# Fitting a helical minibinder to a DUF4279 domain

A protein surface that mixes exposed aromatic rings with charged and hydroxyl groups poses a double problem. A binder has to cover the rings while replacing the hydrogen bonds that nearby polar groups would otherwise make with water. The site examined here, on a DUF4279 domain-containing protein from Bacteroidota, presented this mixture across several β-strands and their adjoining loops.

Target sequence: MGSCYELRISSDSDQKIAIESILGKSDGDPDFSWWRMVIEEDAPLFNEALPHFLNLLEHQIDELTLIGISADLISIWYLYAYEGQCNMEFGPDFTRRLGKLGVSLCISCWEK

Starting minibinder, 76 residues: MSQQEVEELAEEFKRKAREAADKLAAEGKAMSAKQIEQAFKDFMNSHDLDSEDKRRLRELSIDFQERLYAEIKARQ

Predicted structure:
Amino acid sequence: MGSCYELRISSDSDQKIAIESILGKSDGDPDFSWWRMVIEEDAPLFNEALPHFLNLLEHQIDELTLIGISADLISIWYLYAYEGQCNMEFGPDFTRRLGKLGVSLCISCWEK
Amino acid sequence: MSQQEVEELAEEFKRKAREAADKLAAEGKAMSAKQIEQAFKDFMNSHDLDSEDKRRLRELSIDFQERLYAEIKARQ
Repeated sequence: MGSCYELRISSDSDQKIAIESILGKSDGDPDFSWWRMVIEEDAPLFNEALPHFLNLLEHQIDELTLIGISADLISIWYLYAYEGQCNMEFGPDFTRRLGKLGVSLCISCWEK
Repeated sequence: MSQQEVEELAEEFKRKAREAADKLAAEGKAMSAKQIEQAFKDFMNSHDLDSEDKRRLRELSIDFQERLYAEIKARQ
């Protein structure tokens, strides 16, 4: 299993339909009420996934709030399969923007 | 709650959800995604958790819920 980034939003079924009109179709199982976008390690956007998620959220947070999605229902996940040493860097621009949004960064890492 | 205490609650939910799925399977029934979600909501709400602990527990359970459902669908 390789590395990926995910943008996750907790929602009910009606909210999920609205999220899909705002952010696109969920990458998760269609039968669950939550929404997620998955960027896998072989995707073109993989190395730009975190700024991509921040751009999406910054542009759409007002509309998400209107449908009942507050920042505490949103999380960004980094699922990291590492070799040898697990090194991660999050620059000051990323951490400032994340904090302003009020969105959690969650990390799950394992050695391959 | 401490991170360990939230993780223990998450493990308790996983065990209870598997038991419920196994019981329905013994009756020839398959747990739906909606039933799995409701089981989690009922479990979470049966504990005296503040909003942050609910968020933490929810984050720990999402992958499990999808995996359980995928396992159930694969058996049909």

All structures and binding effects described here were computed, and none was measured. Each mutant was made from the working design, the best one up to that point, and compared with it.

## The aromatic loop and the neighboring strands

In the starting model, binder helices 2 and 3 both met a target loop bearing Phe32 and Trp34. Helix 3 also reached the strands that carried the target's Arg8, Arg36 and Trp77.

The mutation E37K, in helix 2, was computed to be strongly unfavorable and was set aside. Binder Glu37 had rested against target Phe32, Ser33 and Trp34, hydrogen bonding to both the backbone and the side chain of Ser33. With lysine there, the binder could not be placed reliably on the target. A likely reason was that an ammonium group cannot accept hydrogen bonds as a carboxylate does.

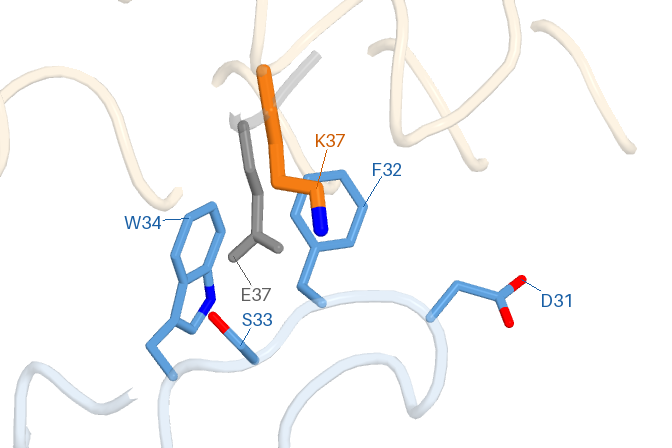
E37K is shown with the old side chain in gray, the new one in orange, and target Asp31, Phe32, Ser33 and Trp34 in blue. Throughout, dashed lines are the polar contacts of just the one model drawn; the text follows the consensus of the predictions, so the two can differ.

With S51Q and E59D together in helix 3, the modelled interaction got stronger. Binder Ser51 had lacked a consistent partner, whereas the longer Gln51 reached target Leu73. Binder Asp59 kept the glutamate's hydrogen bonds to target Ser75 and Trp77 and added a salt bridge and a backbone hydrogen bond with target Arg8. The binder's Arg55, Arg58 and Ile62 also gained contact with target Leu73, Ser10 and Arg8, respectively. The helix may have settled more closely onto the strands, although neither mutation could be credited alone. Both entered the working design.

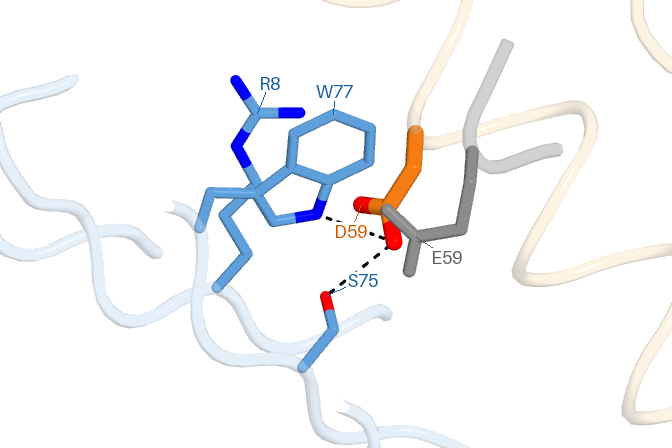
E59D is shown with target Arg8, Ser75 and Trp77.

Combining E37S with D63Q made the modelled interaction much weaker. Binder Ser37 only grazed target Phe32 and made no hydrogen bonds to the loop. Binder Asp63 had formed salt bridges with target Arg8 and Arg36, despite lying near the like charge of target Glu6, while neutral Gln63 hardly engaged these residues. Any relief of repulsion was apparently outweighed by the polar contacts lost at both positions, and the pair was dropped.

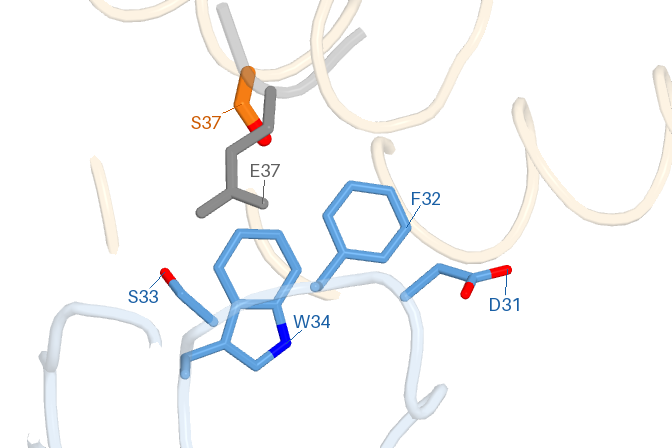
E37S appears beside target Asp31, Phe32, Ser33 and Trp34.

S61T, in helix 3, was computed to be favorable and was carried forward. The contacts did not explain the gain. Neither serine nor threonine touched the target consistently, and binder Ile62 and Asp63 actually lost their interactions with target Arg8.

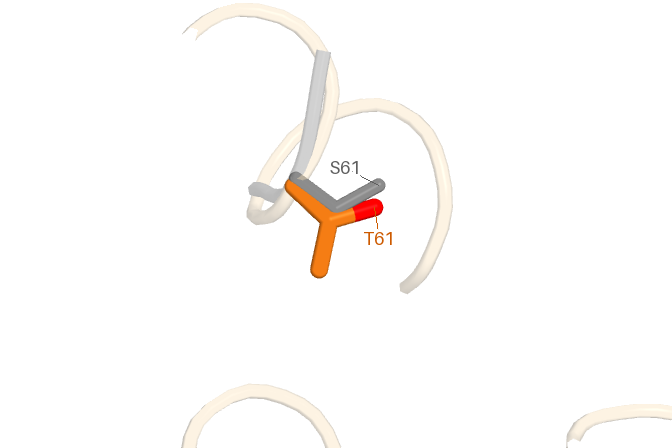
S61T is shown with no target residue near enough to be drawn.

## The edges and middle of the interface

The mutant carrying Q51K and Q65M left the modelled interaction essentially unchanged and was not adopted. Near the start of helix 3, binder Gln51 had hydrogen bonded to target Ser70 and Asp72 and touched Leu73. Lysine traded these interactions for a salt bridge with Asp72. Binder Met65 lay against target Phe32 and Trp34 as glutamine had, and binder Asp63 regained its bridge to target Arg8. The mutations could each have been neutral, or their effects could have cancelled.

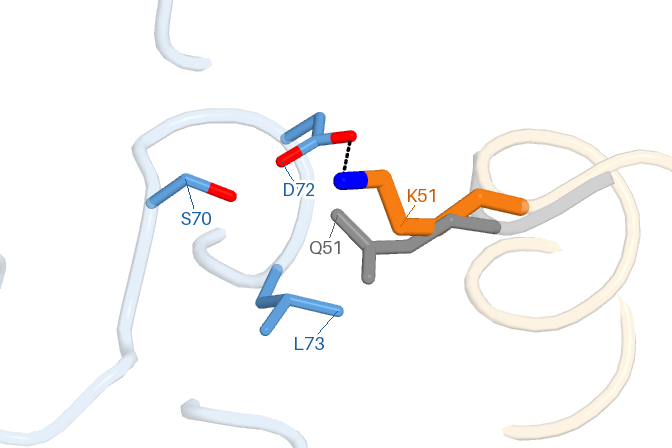
Q51K is shown with target Ser70, Asp72 and Leu73.

A33R with D63V was computed to be highly unfavorable. Binder Ala33, in helix 2, had sat against target Asp31 and Phe32, and binder Asp63 had paired with target Arg36. The mutant gave no dependable model of the complex and was discarded. Crowding of the loop by arginine and loss of the salt bridge were both plausible causes.

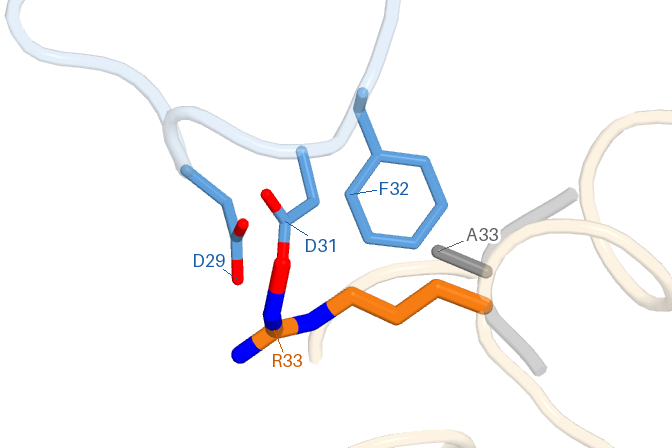
A33R appears with target Asp29, Asp31 and Phe32.

The modelled interaction became far weaker with Q51E and E66G, and the working design stood. Binder Glu66 had lain against target Phe32, hydrogen bonded to target Trp34 and the backbone of Asp29, and paired with target Arg36. No trustworthy arrangement emerged for the mutant. Glycine removed that side chain and may have loosened the helix, while glutamate at binder position 51 may have been repelled by target Asp72.

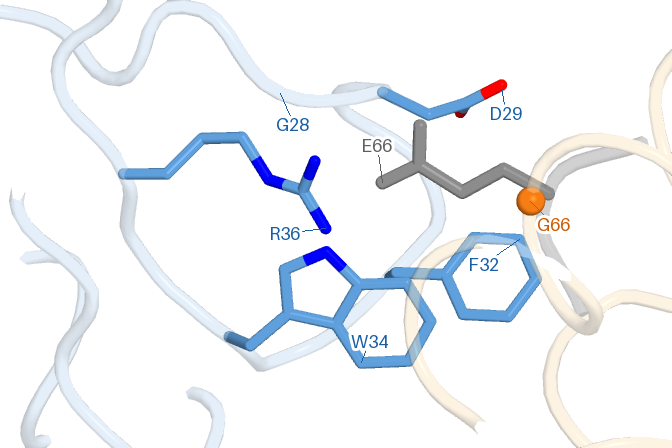
E66G is shown among target Gly28, Asp29, Phe32, Trp34 and Arg36.

On its own, A33L was computed to be very unfavorable and was not kept. Leucine still touched target Asp31 and Phe32, but other contacts suffered. Binder Ile36 came away from target Phe32, binder Glu37 no longer pressed against target Ser33, and binder Tyr69 lost its hydrogen bond to target Asp31. The larger side chain probably wedged the loop away from the helices, an interpretation also consistent with the earlier arginine mutant.

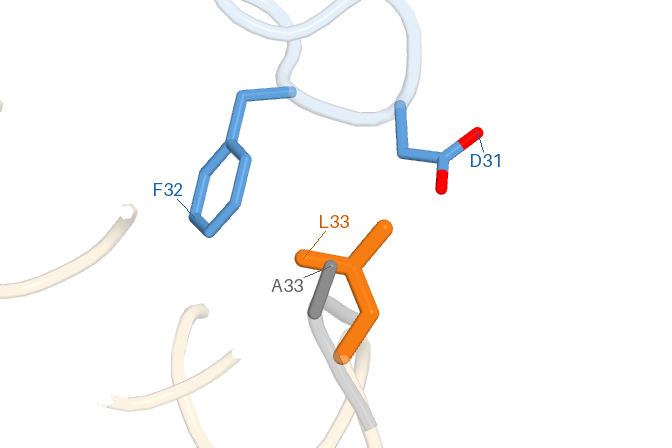
A33L is shown next to target Asp31 and Phe32.

## Across the strands and back to the loop

Introducing D59Y and I62Q weakened the modelled interaction, so neither was retained. Binder Tyr59 lay over target Ser75, Trp77 and Cys106, but without the aspartate's hydrogen bonds or its salt bridge to target Arg8. Binder Gln62 kept the isoleucine's contact with target Trp34 and lost that with Arg36. Binder Gln51 also parted from target Asp72. Aromatic bulk seemed a poor substitute for matched polar groups, though replacing the hydrophobic isoleucine may have contributed.

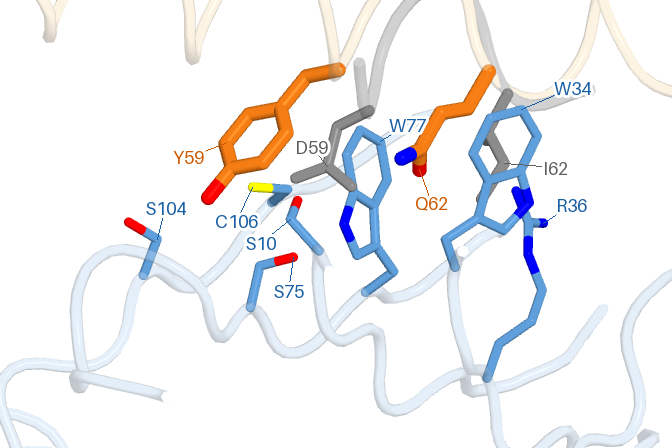
D59Y and I62Q are shown with target residues including Trp34, Arg36, Ser75, Trp77 and Cys106.

The pair E37T and Y69V was computed to be unfavorable and was left behind. Binder Thr37 made only glancing contact with target Phe32. Binder Val69, late in helix 3, still touched that ring but lacked the hydroxyl with which tyrosine had bonded to target Asp31. A new salt bridge from binder Lys73 to target Asp31 apparently did not make up for the hydrogen bonds lost along the loop.

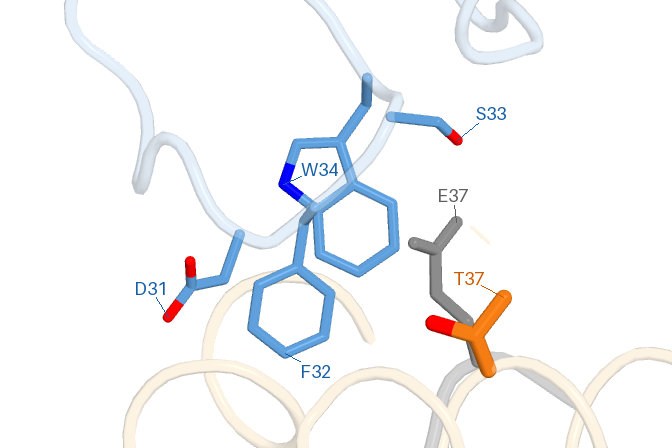
E37T appears with target Asp31, Phe32, Ser33 and Trp34.

L60V made no appreciable difference to the modelled interaction, and the working design kept its leucine. Either side chain merely brushed target Trp77, which suggested a peripheral position. Elsewhere, binder Arg55 gained contact with target Ser10 while binder Ile36 lost contact with target Phe32.

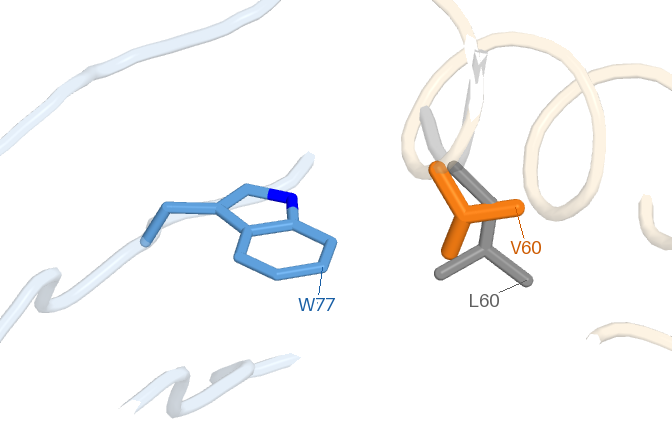
L60V is shown near target Trp77.

When R58K was combined with E66Y, the modelled interaction got weaker. Binder Arg58 had hydrogen bonded to target Ser10 and leaned on Trp34, but the mutant sat differently on the target. Its Lys58 paired with target Glu48, and its Tyr66 lay among target Met37, Ile39, Leu45 and His52, hydrogen bonding to the backbone of Leu45 and Ala49. Loss of the glutamate's polar network may have released the original arrangement. The mutant was not taken further.

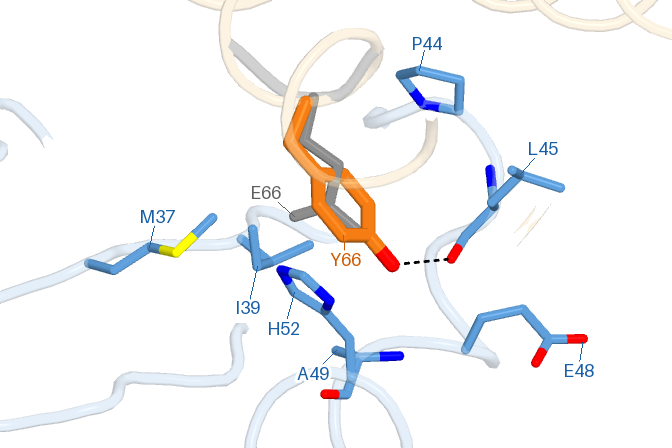
E66Y is shown with the old binder laid onto the new pose, near target residues including Met37, Ile39, Leu45, Ala49 and His52.

The single charge reversal E66K was computed to be strongly unfavorable and was rejected. No convincing placement of the binder was found. In the original arrangement, lysine would have faced target Arg36 with a like charge and could not have accepted hydrogen bonds from target Trp34 or the Asp29 backbone. Taken with the glycine and tyrosine mutants, this pointed to a need for a carboxylate at binder position 66.

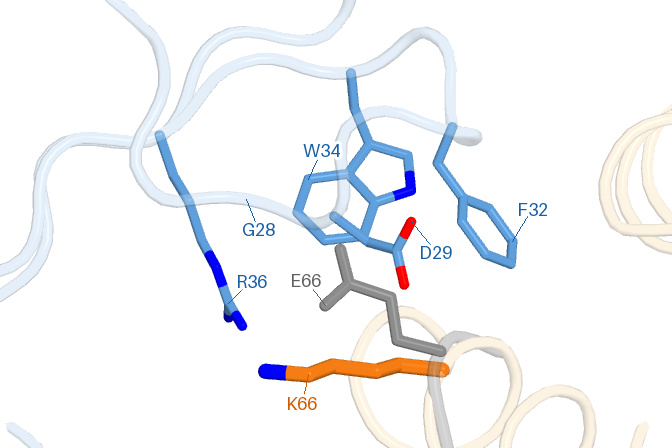
E66K appears among target Gly28, Asp29, Phe32, Trp34 and Arg36.

## The basic side chains of helix 3

R55N together with Y69N left the modelled interaction much weaker. Binder Arg55 had stretched across target Leu73 and Ser75 to hydrogen bond with Ser104, whereas asparagine bonded to the backbone of target Asp72. Binder Gln51 lost its own hold on that aspartate. Binder Asn69 still touched target Phe32 and hydrogen bonded to Asp29 and Asp31, so the contacts cast more suspicion on position 55 without isolating it. Neither mutation was kept.

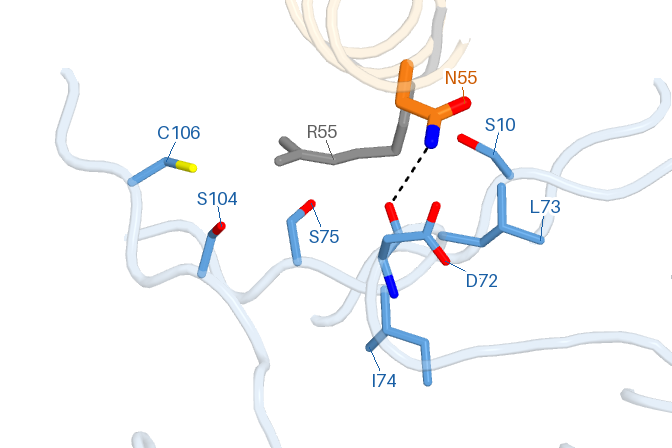
R55N is shown with target residues including Asp72, Leu73, Ser75 and Ser104.

R55Q alone was computed to be highly unfavorable, and arginine stayed. Binder Gln55 hydrogen bonded to target Ser10 but gave up the contacts with target Leu73, Ser75 and Ser104, and binder Gln51 again separated from target Asp72. Both amides had found new hydrogen bonds, yet both mutants fared poorly. Arginine probably suited this site because its long side chain could cover nonpolar surface and still reach a polar partner.

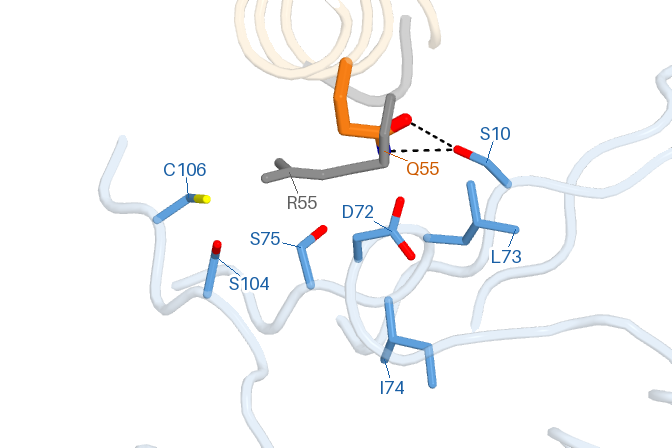
R55Q is shown with target residues including Ser10, Leu73, Ser75 and Ser104.

With R58K and Q65M, the modelled interaction got stronger, and both joined the working design. Binder Lys58 preserved the arginine's hydrogen bond to target Ser10 and its contact with Trp34. Binder Met65 remained against target Phe32 and Trp34, and binder Ile62 regained contact with target Arg8. A flexible, nonpolar methionine may have suited the rings better than glutamine. However, Q65M had brought no net gain alongside Q51K, so the improvement could be assigned only to the pair.

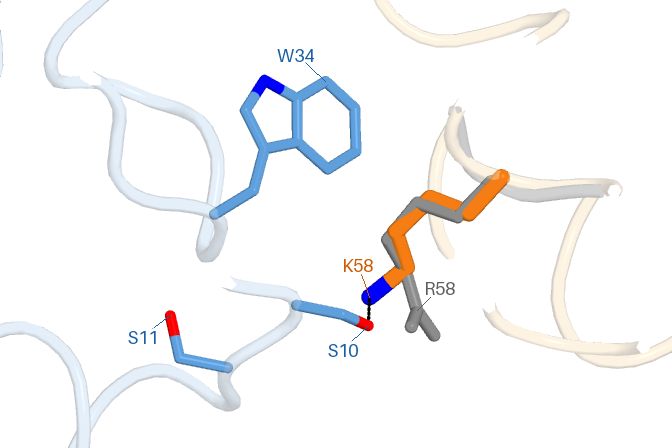
R58K appears with target Ser10, Ser11 and Trp34.

## The interface as a whole

The best design carried S51Q, R58K, E59D, S61T and Q65M. Its complex was predicted with confidence, and its modelled interaction was far stronger than that of the starting minibinder.

Final sequence: MSQQEVEELAEEFKRKAREAADKLAAEGKAMSAKQIEQAFKDFMNSHDLDQEDKRRLKDLTIDFMERLYAEIKARQ

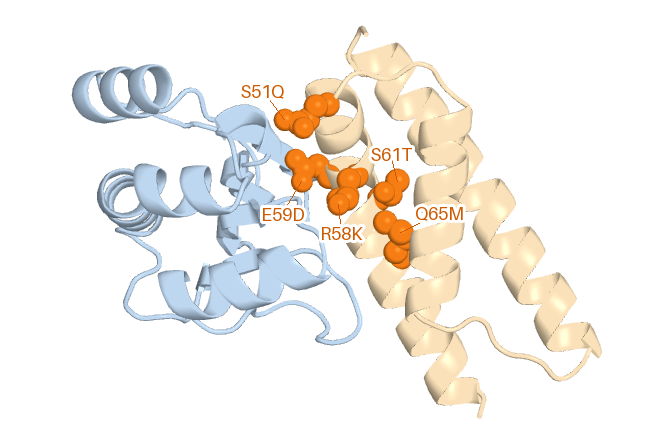
The final complex is shown with the target in pale blue, the binder in pale orange, and side chains that differ from the start as orange spheres.

At the target's aromatic loop, the predictions favored glutamates at binder positions 37 and 66, the first bonding to target Ser33 and the second to target Asp29, Trp34 and Arg36. They also favored a small residue, alanine, at binder position 33. The best design covered the loop's rings with Ile36, Ile62, Met65 and Tyr69, although none of these was tested alone.

Along the strands, the predictions favored a long arginine at binder position 55. Paired mutations gave less direct support for aspartates at 59 and 63 facing the target's arginines, glutamine at 51 and lysine at 58. Threonine was preferred at 61 for no evident interfacial reason, and position 60 tolerated valine.

The changes to avoid, by these predictions, were charge reversal or shortening of the two loop-facing glutamates, added bulk at 33, and shorter amides at 55. Mutants that removed the acid at 59 or 63, or the tyrosine at 69, were also disfavored. Overall, the models favored a binder that covered the exposed rings without crowding the loop and placed carboxylates against the hydrogen bond donors and positive charges around them.